Substitutions in a minibinder against a putative GCN5-like N-acetyltransferase

The target is a putative GCN5-like N-acetyltransferase from Pseudomonadota.

Target sequence: MTPDCRYEWFDTPEQWRTCYELMRVLRPQLSDTDDFVQRVQRQAEQGYRLLAARSAGEVVGLAGCRLQENLLHGRFFYVDDLVTREDVRSQGIGERLLHEVRAQARRLGCVNLVLDTALGNARGQRFYYRQGLLGLGMHFREAL

Starting binder sequence: MEGMEEARKQLEKMSLSELRDLLRNAERLYRRNKRLYEEEGDGEEKDLETLQLLIRLLREQIRKREAEQ

Predicted complex (target, then binder):
């Protein structure tokens, strides 16, 4: 049995507050709800959008995305954050979130959908391959 | 809907060098995921089937491009 979920782009601080408990699972560096909302506010001023999946009034999935453009990818939609609640994992919520993100990217005229995931994230990598994404590069980072 | 149709469209736009690189990566990932599935119970059979399909599509596209030369 698949739960009925409603998928909605959240655009207000009040809506964002309801996402903190799930987002902190993906981003444990978040200190509290106020910190989270302030970070999302700053990112929203730079094009960050937060898609939420709700079931029975609870947030069970999140996709944080932003419209970007660079020389490598052209106009593209970047998926910053993608998480589903553990107890409803494998119920197609992640697939539906990505479908909605893809649809929004097309509406915005994007020619690519782009994301990164850790080398050790085998489950996530398998999910992205099933969704038709191709692993074409590596992410490198240096702490400054 | 299967994500492989979207992958197929992407492959048609890639260079032969990119296709060959991706094939090597896909084959490596298949071996890794096969080990995880068979030895540790990590993943599902459909994950292996997805990678096998990707590998097949890559080989077909590469053969097509090589035949056009």
């Amino acid at each position: 049995m698949t739960p009925d979920c409603r998928y909605e782009w959240f655009d207000t601080p009040e809506q964002w507050r309801t996402c903190y408990e799930l987002m902190r699972v993906l981003r444990p560096q978040l200190s509290d709800t106020d910190d989270f909302v302030q970070r999302v506010q700053r990112q929203a001023e730079q094009g960050y959008r937060l898609l939420a999946a709700r079931s029975a009034g609870e947030v069970v999935g999140l996709a944080g995305c932003r419209l970007q453009e660079n020389l490598l990818h052209g106009r593209f939609f970047y998926v910053d954050d993608l998480v589903t609640r553990e107890d409803v994992r494998s119920q197609g919520i992640g697939e539906r979130l990505l479908h909605e993100v893809r649809a929004q990217a097309r509406r915005l005229g994007c020619v690519n959908l782009v994301l990164d995931t850790a080398l050790g994230n085998a489950r996530g990598q398998r999910f992205y391959y099933r969704q038709g994404l191709l692993g074409l590069g590596m992410h490198f980072r240096e702490a400054l | 809907m299967e994500g492989m149709e979207e992958a197929r469209k992407q492959l048609e736009k890639m260079s032969l060098s990119e296709l060959r690189d991706l094939l090597r990566n896909a084959e490596r990932l298949y071996r890794r995921n096969k080990r995880l599935y068979e030895e540790e119970g990590d993943g599902e059979e459909k994950d292996l089937e997805t990678l096998q399909l990707l590998i097949r599509l890559l080989r077909e596209q590469i053969r097509k491009r090589e035949a056009e030369q």

Every structure described here, and every rise, fall or lack of change in binding, is computed rather than measured.

1. Consider G3L, in helix 1 of the starting binder. Does it raise, lower, or preserve predicted binding? Result: It lowers it. Leucine adds a hydrophobic side chain where glycine has none, but neither binder can be placed reliably on the target, so contacts offer no explanation. The starting binder remains the parent sequence, which changes only when a mutant improves on it.

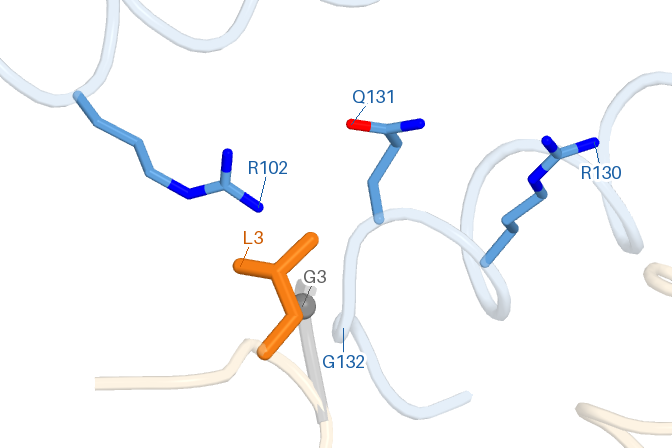
G3L near target Arg102, Arg130, Gln131 and Gly132, with the old residue in gray, the new side chain in orange and target residues in blue. These views use one predicted model apiece and draw its polar contacts as dashes; the description keeps to bonds found in a majority of the models.

2. Say whether D42N, in the binder's loop between helices 2 and 3, raises predicted binding. Result: It doesn't; it lowers it. Asparagine keeps roughly the size of aspartate without its negative charge. The placement of both binders is uncertain, leaving the cause open.

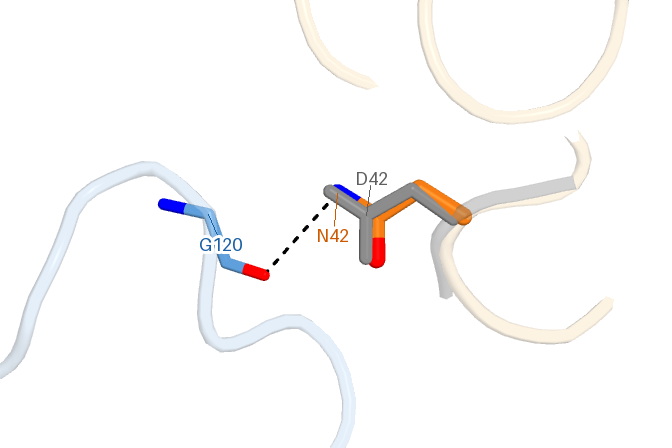
D42N near target Gly120, with the old binder laid onto the new pose.

3. Should R32S+D47Q, in binder helices 2 and 3, bind worse than the parent sequence? Result: Yes, it is predicted to bind worse. Two charged side chains become neutral and polar. There are no dependable contacts to compare, and the effects of the two substitutions cannot be separated.

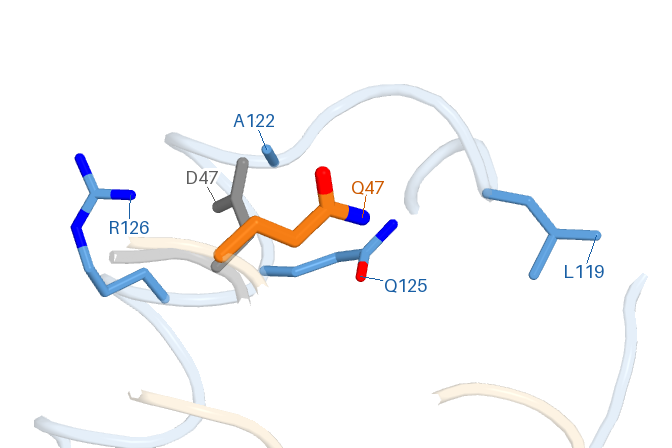
D47Q with target Leu119, Ala122, Gln125 and Arg126, the old binder overlaid on the new pose.

4. Consider the binder loop substitution G43Q. Does modelled binding rise, fall, or hold? Result: It falls. Glycine permits backbone turns that glutamine adopts less easily, which may matter here, but no trustworthy interface is available to check against.

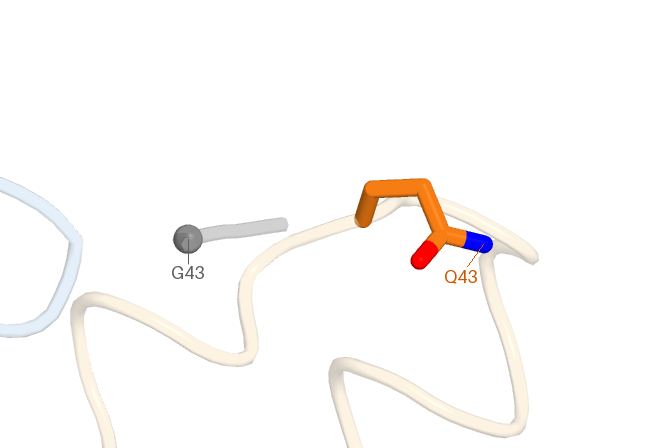
G43Q, with the old binder laid onto the new pose and no target residue close enough to draw.

5. Say whether D42E, in the same loop, raises predicted binding. Result: It doesn't; it lowers it. Glutamate retains the charge and adds a carbon. Since asparagine also fares worse, charge alone seems not to explain the preference for aspartate. The binding arrangement is still unresolved.

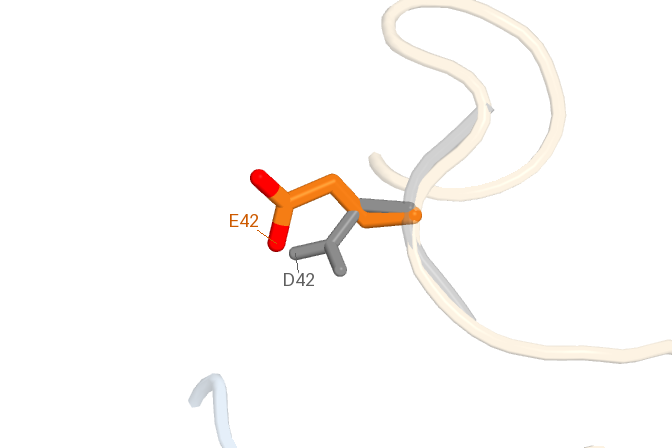
D42E, with the old binder overlaid on the new pose and no target residue within drawing range.

6. Should L22A, in binder helix 2, bind worse than the parent sequence? Result: No, it is expected to bind better. The binder now takes a credible position, with its Ala22 just brushing target Gly135 and Leu136. A smaller side chain may let the helix settle against this target loop. L22A is carried forward.

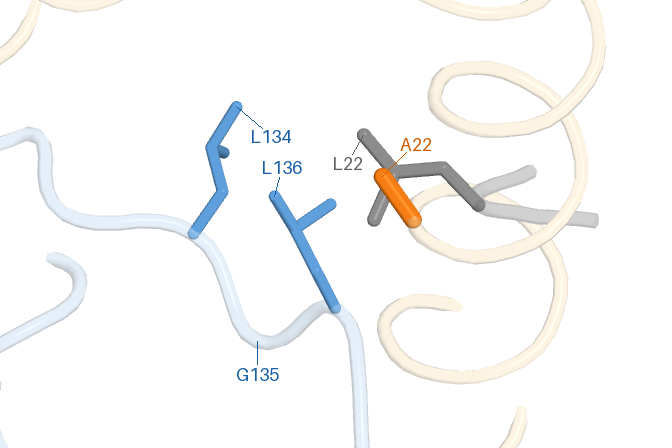
L22A beside target Leu134, Gly135 and Leu136.

7. Consider N25V, in binder helix 2. Does it raise, lower, or preserve predicted binding? Result: It lowers it. Binder Asn25 rests against target Gly135 and hydrogen-bonds to its backbone and to target Tyr129. Valine's side chain can form neither bond, which may be why the mutant has no reliable placement.

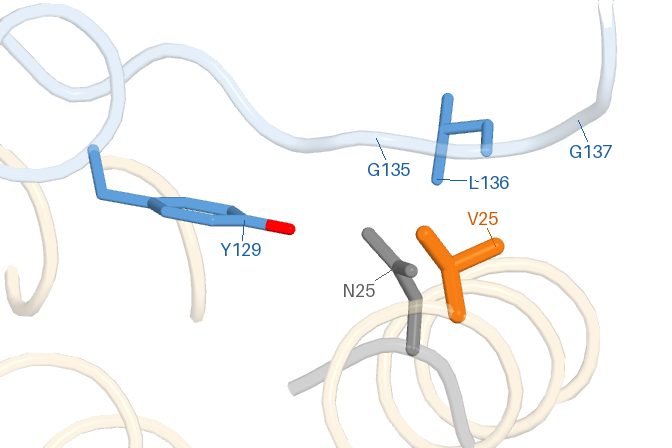
N25V with target Tyr129, Gly135, Leu136 and Gly137.

8. Say whether E6R, in binder helix 1, raises predicted binding. Result: It does, by a large margin. Binder Glu6 forms a salt bridge with target Arg106. Arg6 instead lies against target Arg102 and hydrogen-bonds to both the backbone and side chain of target Gln131. The long arginine's new contacts apparently outweigh the lost bridge and the nearness of two positive charges. E6R joins L22A in the parent sequence.

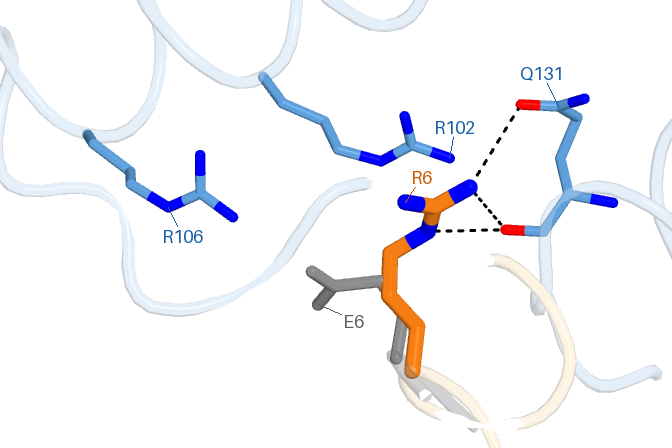
E6R among target Arg102, Arg106 and Gln131.

9. Should R8F+A26V, in binder helices 1 and 2, bind worse than the parent sequence? Result: Yes, predicted binding is worse. Binder position 8 has no lasting target contact with either residue. Binder Val26 presses against target Tyr129, which Ala26 only grazes, while binder Asn25 loses its hydrogen bond to that tyrosine. Crowding is plausible, but either substitution could be responsible.

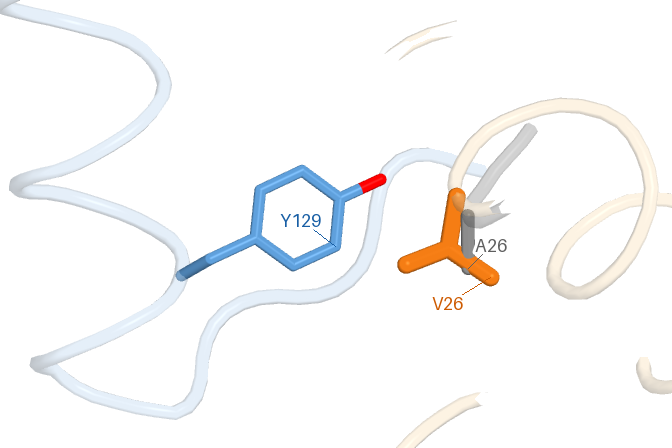
A26V beside target Tyr129.

10. Consider G3Y+L51I, in binder helices 1 and 3. Does modelled binding rise, fall, or hold? Result: It falls sharply. Binder Gly3 skims target Arg130, Gln131 and Gly132, and the much larger Tyr3 only skims Tyr129, Arg130 and Gly132. Binder Leu51 leans on target Tyr129, whereas Ile51 has no steady partner. Binder Arg6 also loses its packing against target Arg102, and binder Asn25 its bond to Tyr129, although binder Glu2 escapes the like charge of target Glu95. This suggests a wider disturbance that cannot be assigned to one substitution.

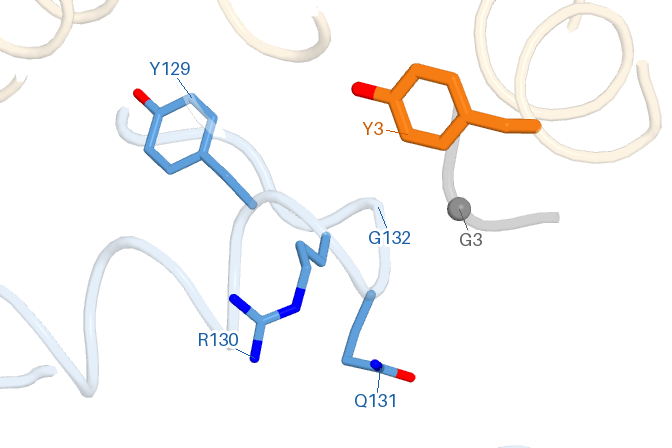
G3Y near target Tyr129, Arg130, Gln131 and Gly132.

11. Say whether N33A, in binder helix 2, raises predicted binding. Result: It doesn't; it lowers it. Binder Asn33 sits against target Arg126 and hydrogen-bonds to it, while alanine hardly reaches it. The bond from binder Asn25 to target Tyr129 also disappears. A polar acceptor probably suits Arg126 better than a methyl group does.

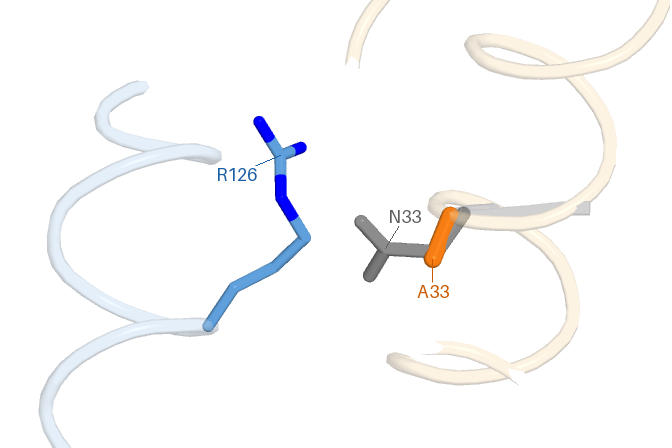
N33A beside target Arg126.

12. Should R32A+D47I, in binder helices 2 and 3, bind worse than the parent sequence? Result: Yes, it is predicted to bind far worse. Binder Arg32 lies against target Gly120 and hydrogen-bonds to target Gln125 and the backbones of Leu119 and Gly120. Binder Asp47 forms salt bridges with target Arg126 and Arg130. Nonpolar side chains cannot supply these bonds, and the mutant has no dependable position. Each substitution's share of the loss is unknown.

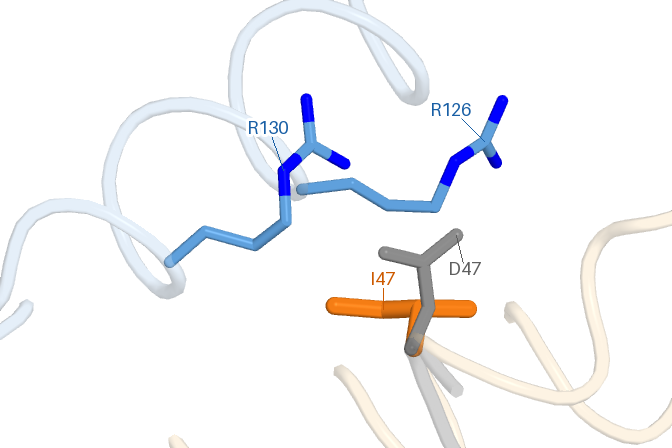
D47I with target Arg126 and Arg130, the mutant laid onto the earlier design's pose.

13. Consider Q10F, in binder helix 1. Does it raise, lower, or preserve predicted binding? Result: It lowers it. Binder Gln10 hydrogen-bonds to the backbone of target Gly132 and rests on target Leu134. Phe10 keeps the Leu134 contact and, along with binder Met14, reaches target Leu136. However, the Gly132 bond is lost, as is the one between binder Asn25 and target Tyr129. The extra hydrophobic contact seems insufficient to compensate.

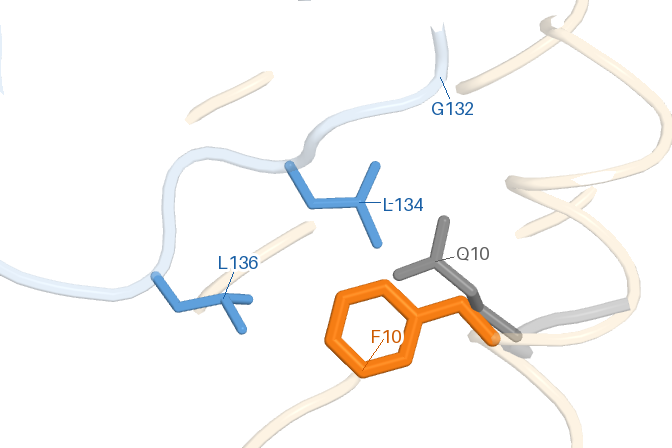
Q10F near target Gly132, Leu134 and Leu136.

14. Say whether D42F+D47T, in a binder loop and helix 3, raises predicted binding. Result: It doesn't; it lowers it greatly. Binder Asp42 forms a salt bridge with target Arg126, and binder Asp47 with both Arg126 and Arg130. The mutant cannot be placed with confidence, probably because it removes both negative charges facing this positive patch.

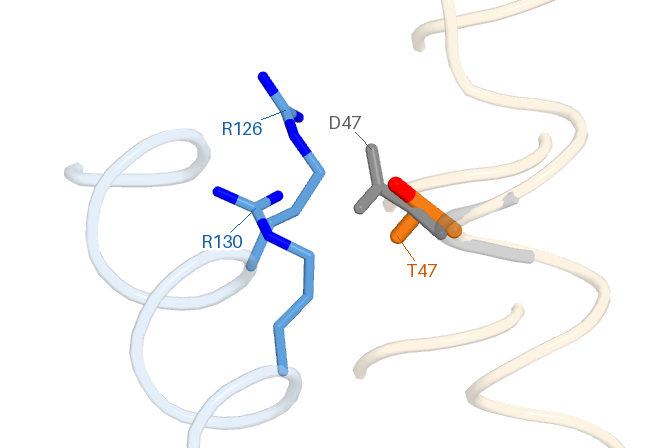
D47T with target Arg126 and Arg130, the mutant overlaid on the earlier design's pose.

15. Should L11I+L29F, in binder helices 1 and 2, bind worse than the parent sequence? Result: No, it is expected to bind far better. Binder position 11 only grazes target Leu134 either way. Binder Leu29 contacts just target Tyr129, whereas the Phe29 ring spreads across target Ala122, Gln125, Arg126 and Tyr129. This broader packing may contribute, though neither substitution is tested alone. Binder Asn25 loses its bond to Tyr129 and binder Asp47 its salt bridge to Arg126, so neither interaction appears indispensable. Both substitutions are carried forward.

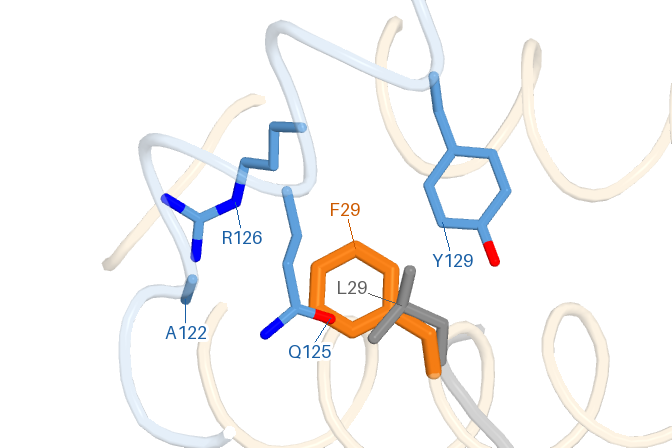
L29F against target Ala122, Gln125, Arg126 and Tyr129.

16. Consider S17E, in binder helix 2. Does it raise, lower, or preserve predicted binding? Result: It roughly preserves it. Neither serine nor glutamate makes sustained contact with the target, which probably explains why the added charge matters little. The parent sequence keeps Ser17.

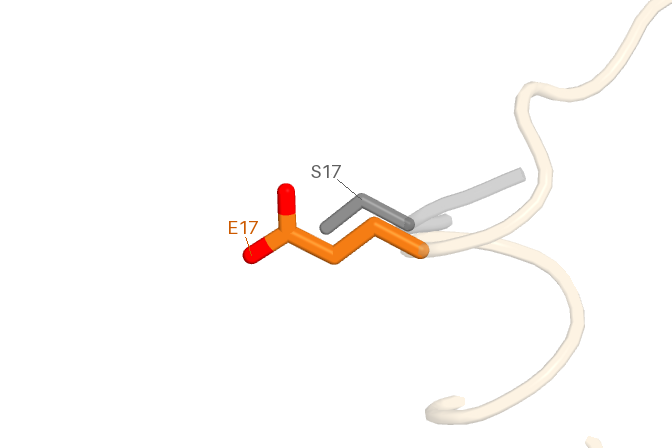
S17E, with no target residue near enough to draw.

The best design overall is E6R+L11I+L22A+L29F, which has a confidently modelled interface and is predicted to bind far better than the starting binder.

Final binder sequence: MEGMERARKQIEKMSLSELRDALRNAERFYRRNKRLYEEEGDGEEKDLETLQLLIRLLREQIRKREAEQ

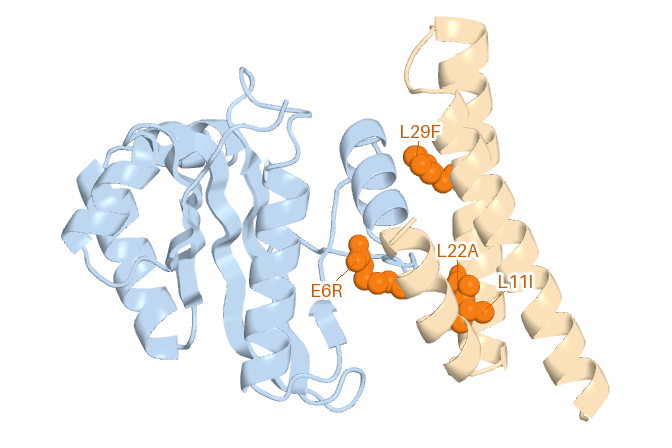
The whole final complex, with the target pale blue, the binder pale orange and the side chains that differ from the start as orange spheres.

Against this target, the predictions favor hydrophobic packing around target Tyr129 and Leu134, supplied by binder Phe29, Leu51, Leu54 and Met14, together with a small alanine at binder position 22. They also favor side chains that hydrogen-bond to the target's backbone: binder Arg6 to Gln131, Gln10 to Gly132, Asn25 to Gly135, and Arg32 to Leu119 and Gly120. The target's positive patch suits acidic and polar partners, with binder Asp42 and Asn33 meeting target Arg126, and binder Asp47 pairing with target Arg130.

The predictions argue against replacing binder Gln10, Asn25 or Asn33 with nonpolar residues, and against stripping the charge from binder Asp47 together with that of Arg32 or Asp42. Added bulk at binder positions 3 and 26 also warrants caution, although the evidence at 26 comes only from a double mutant.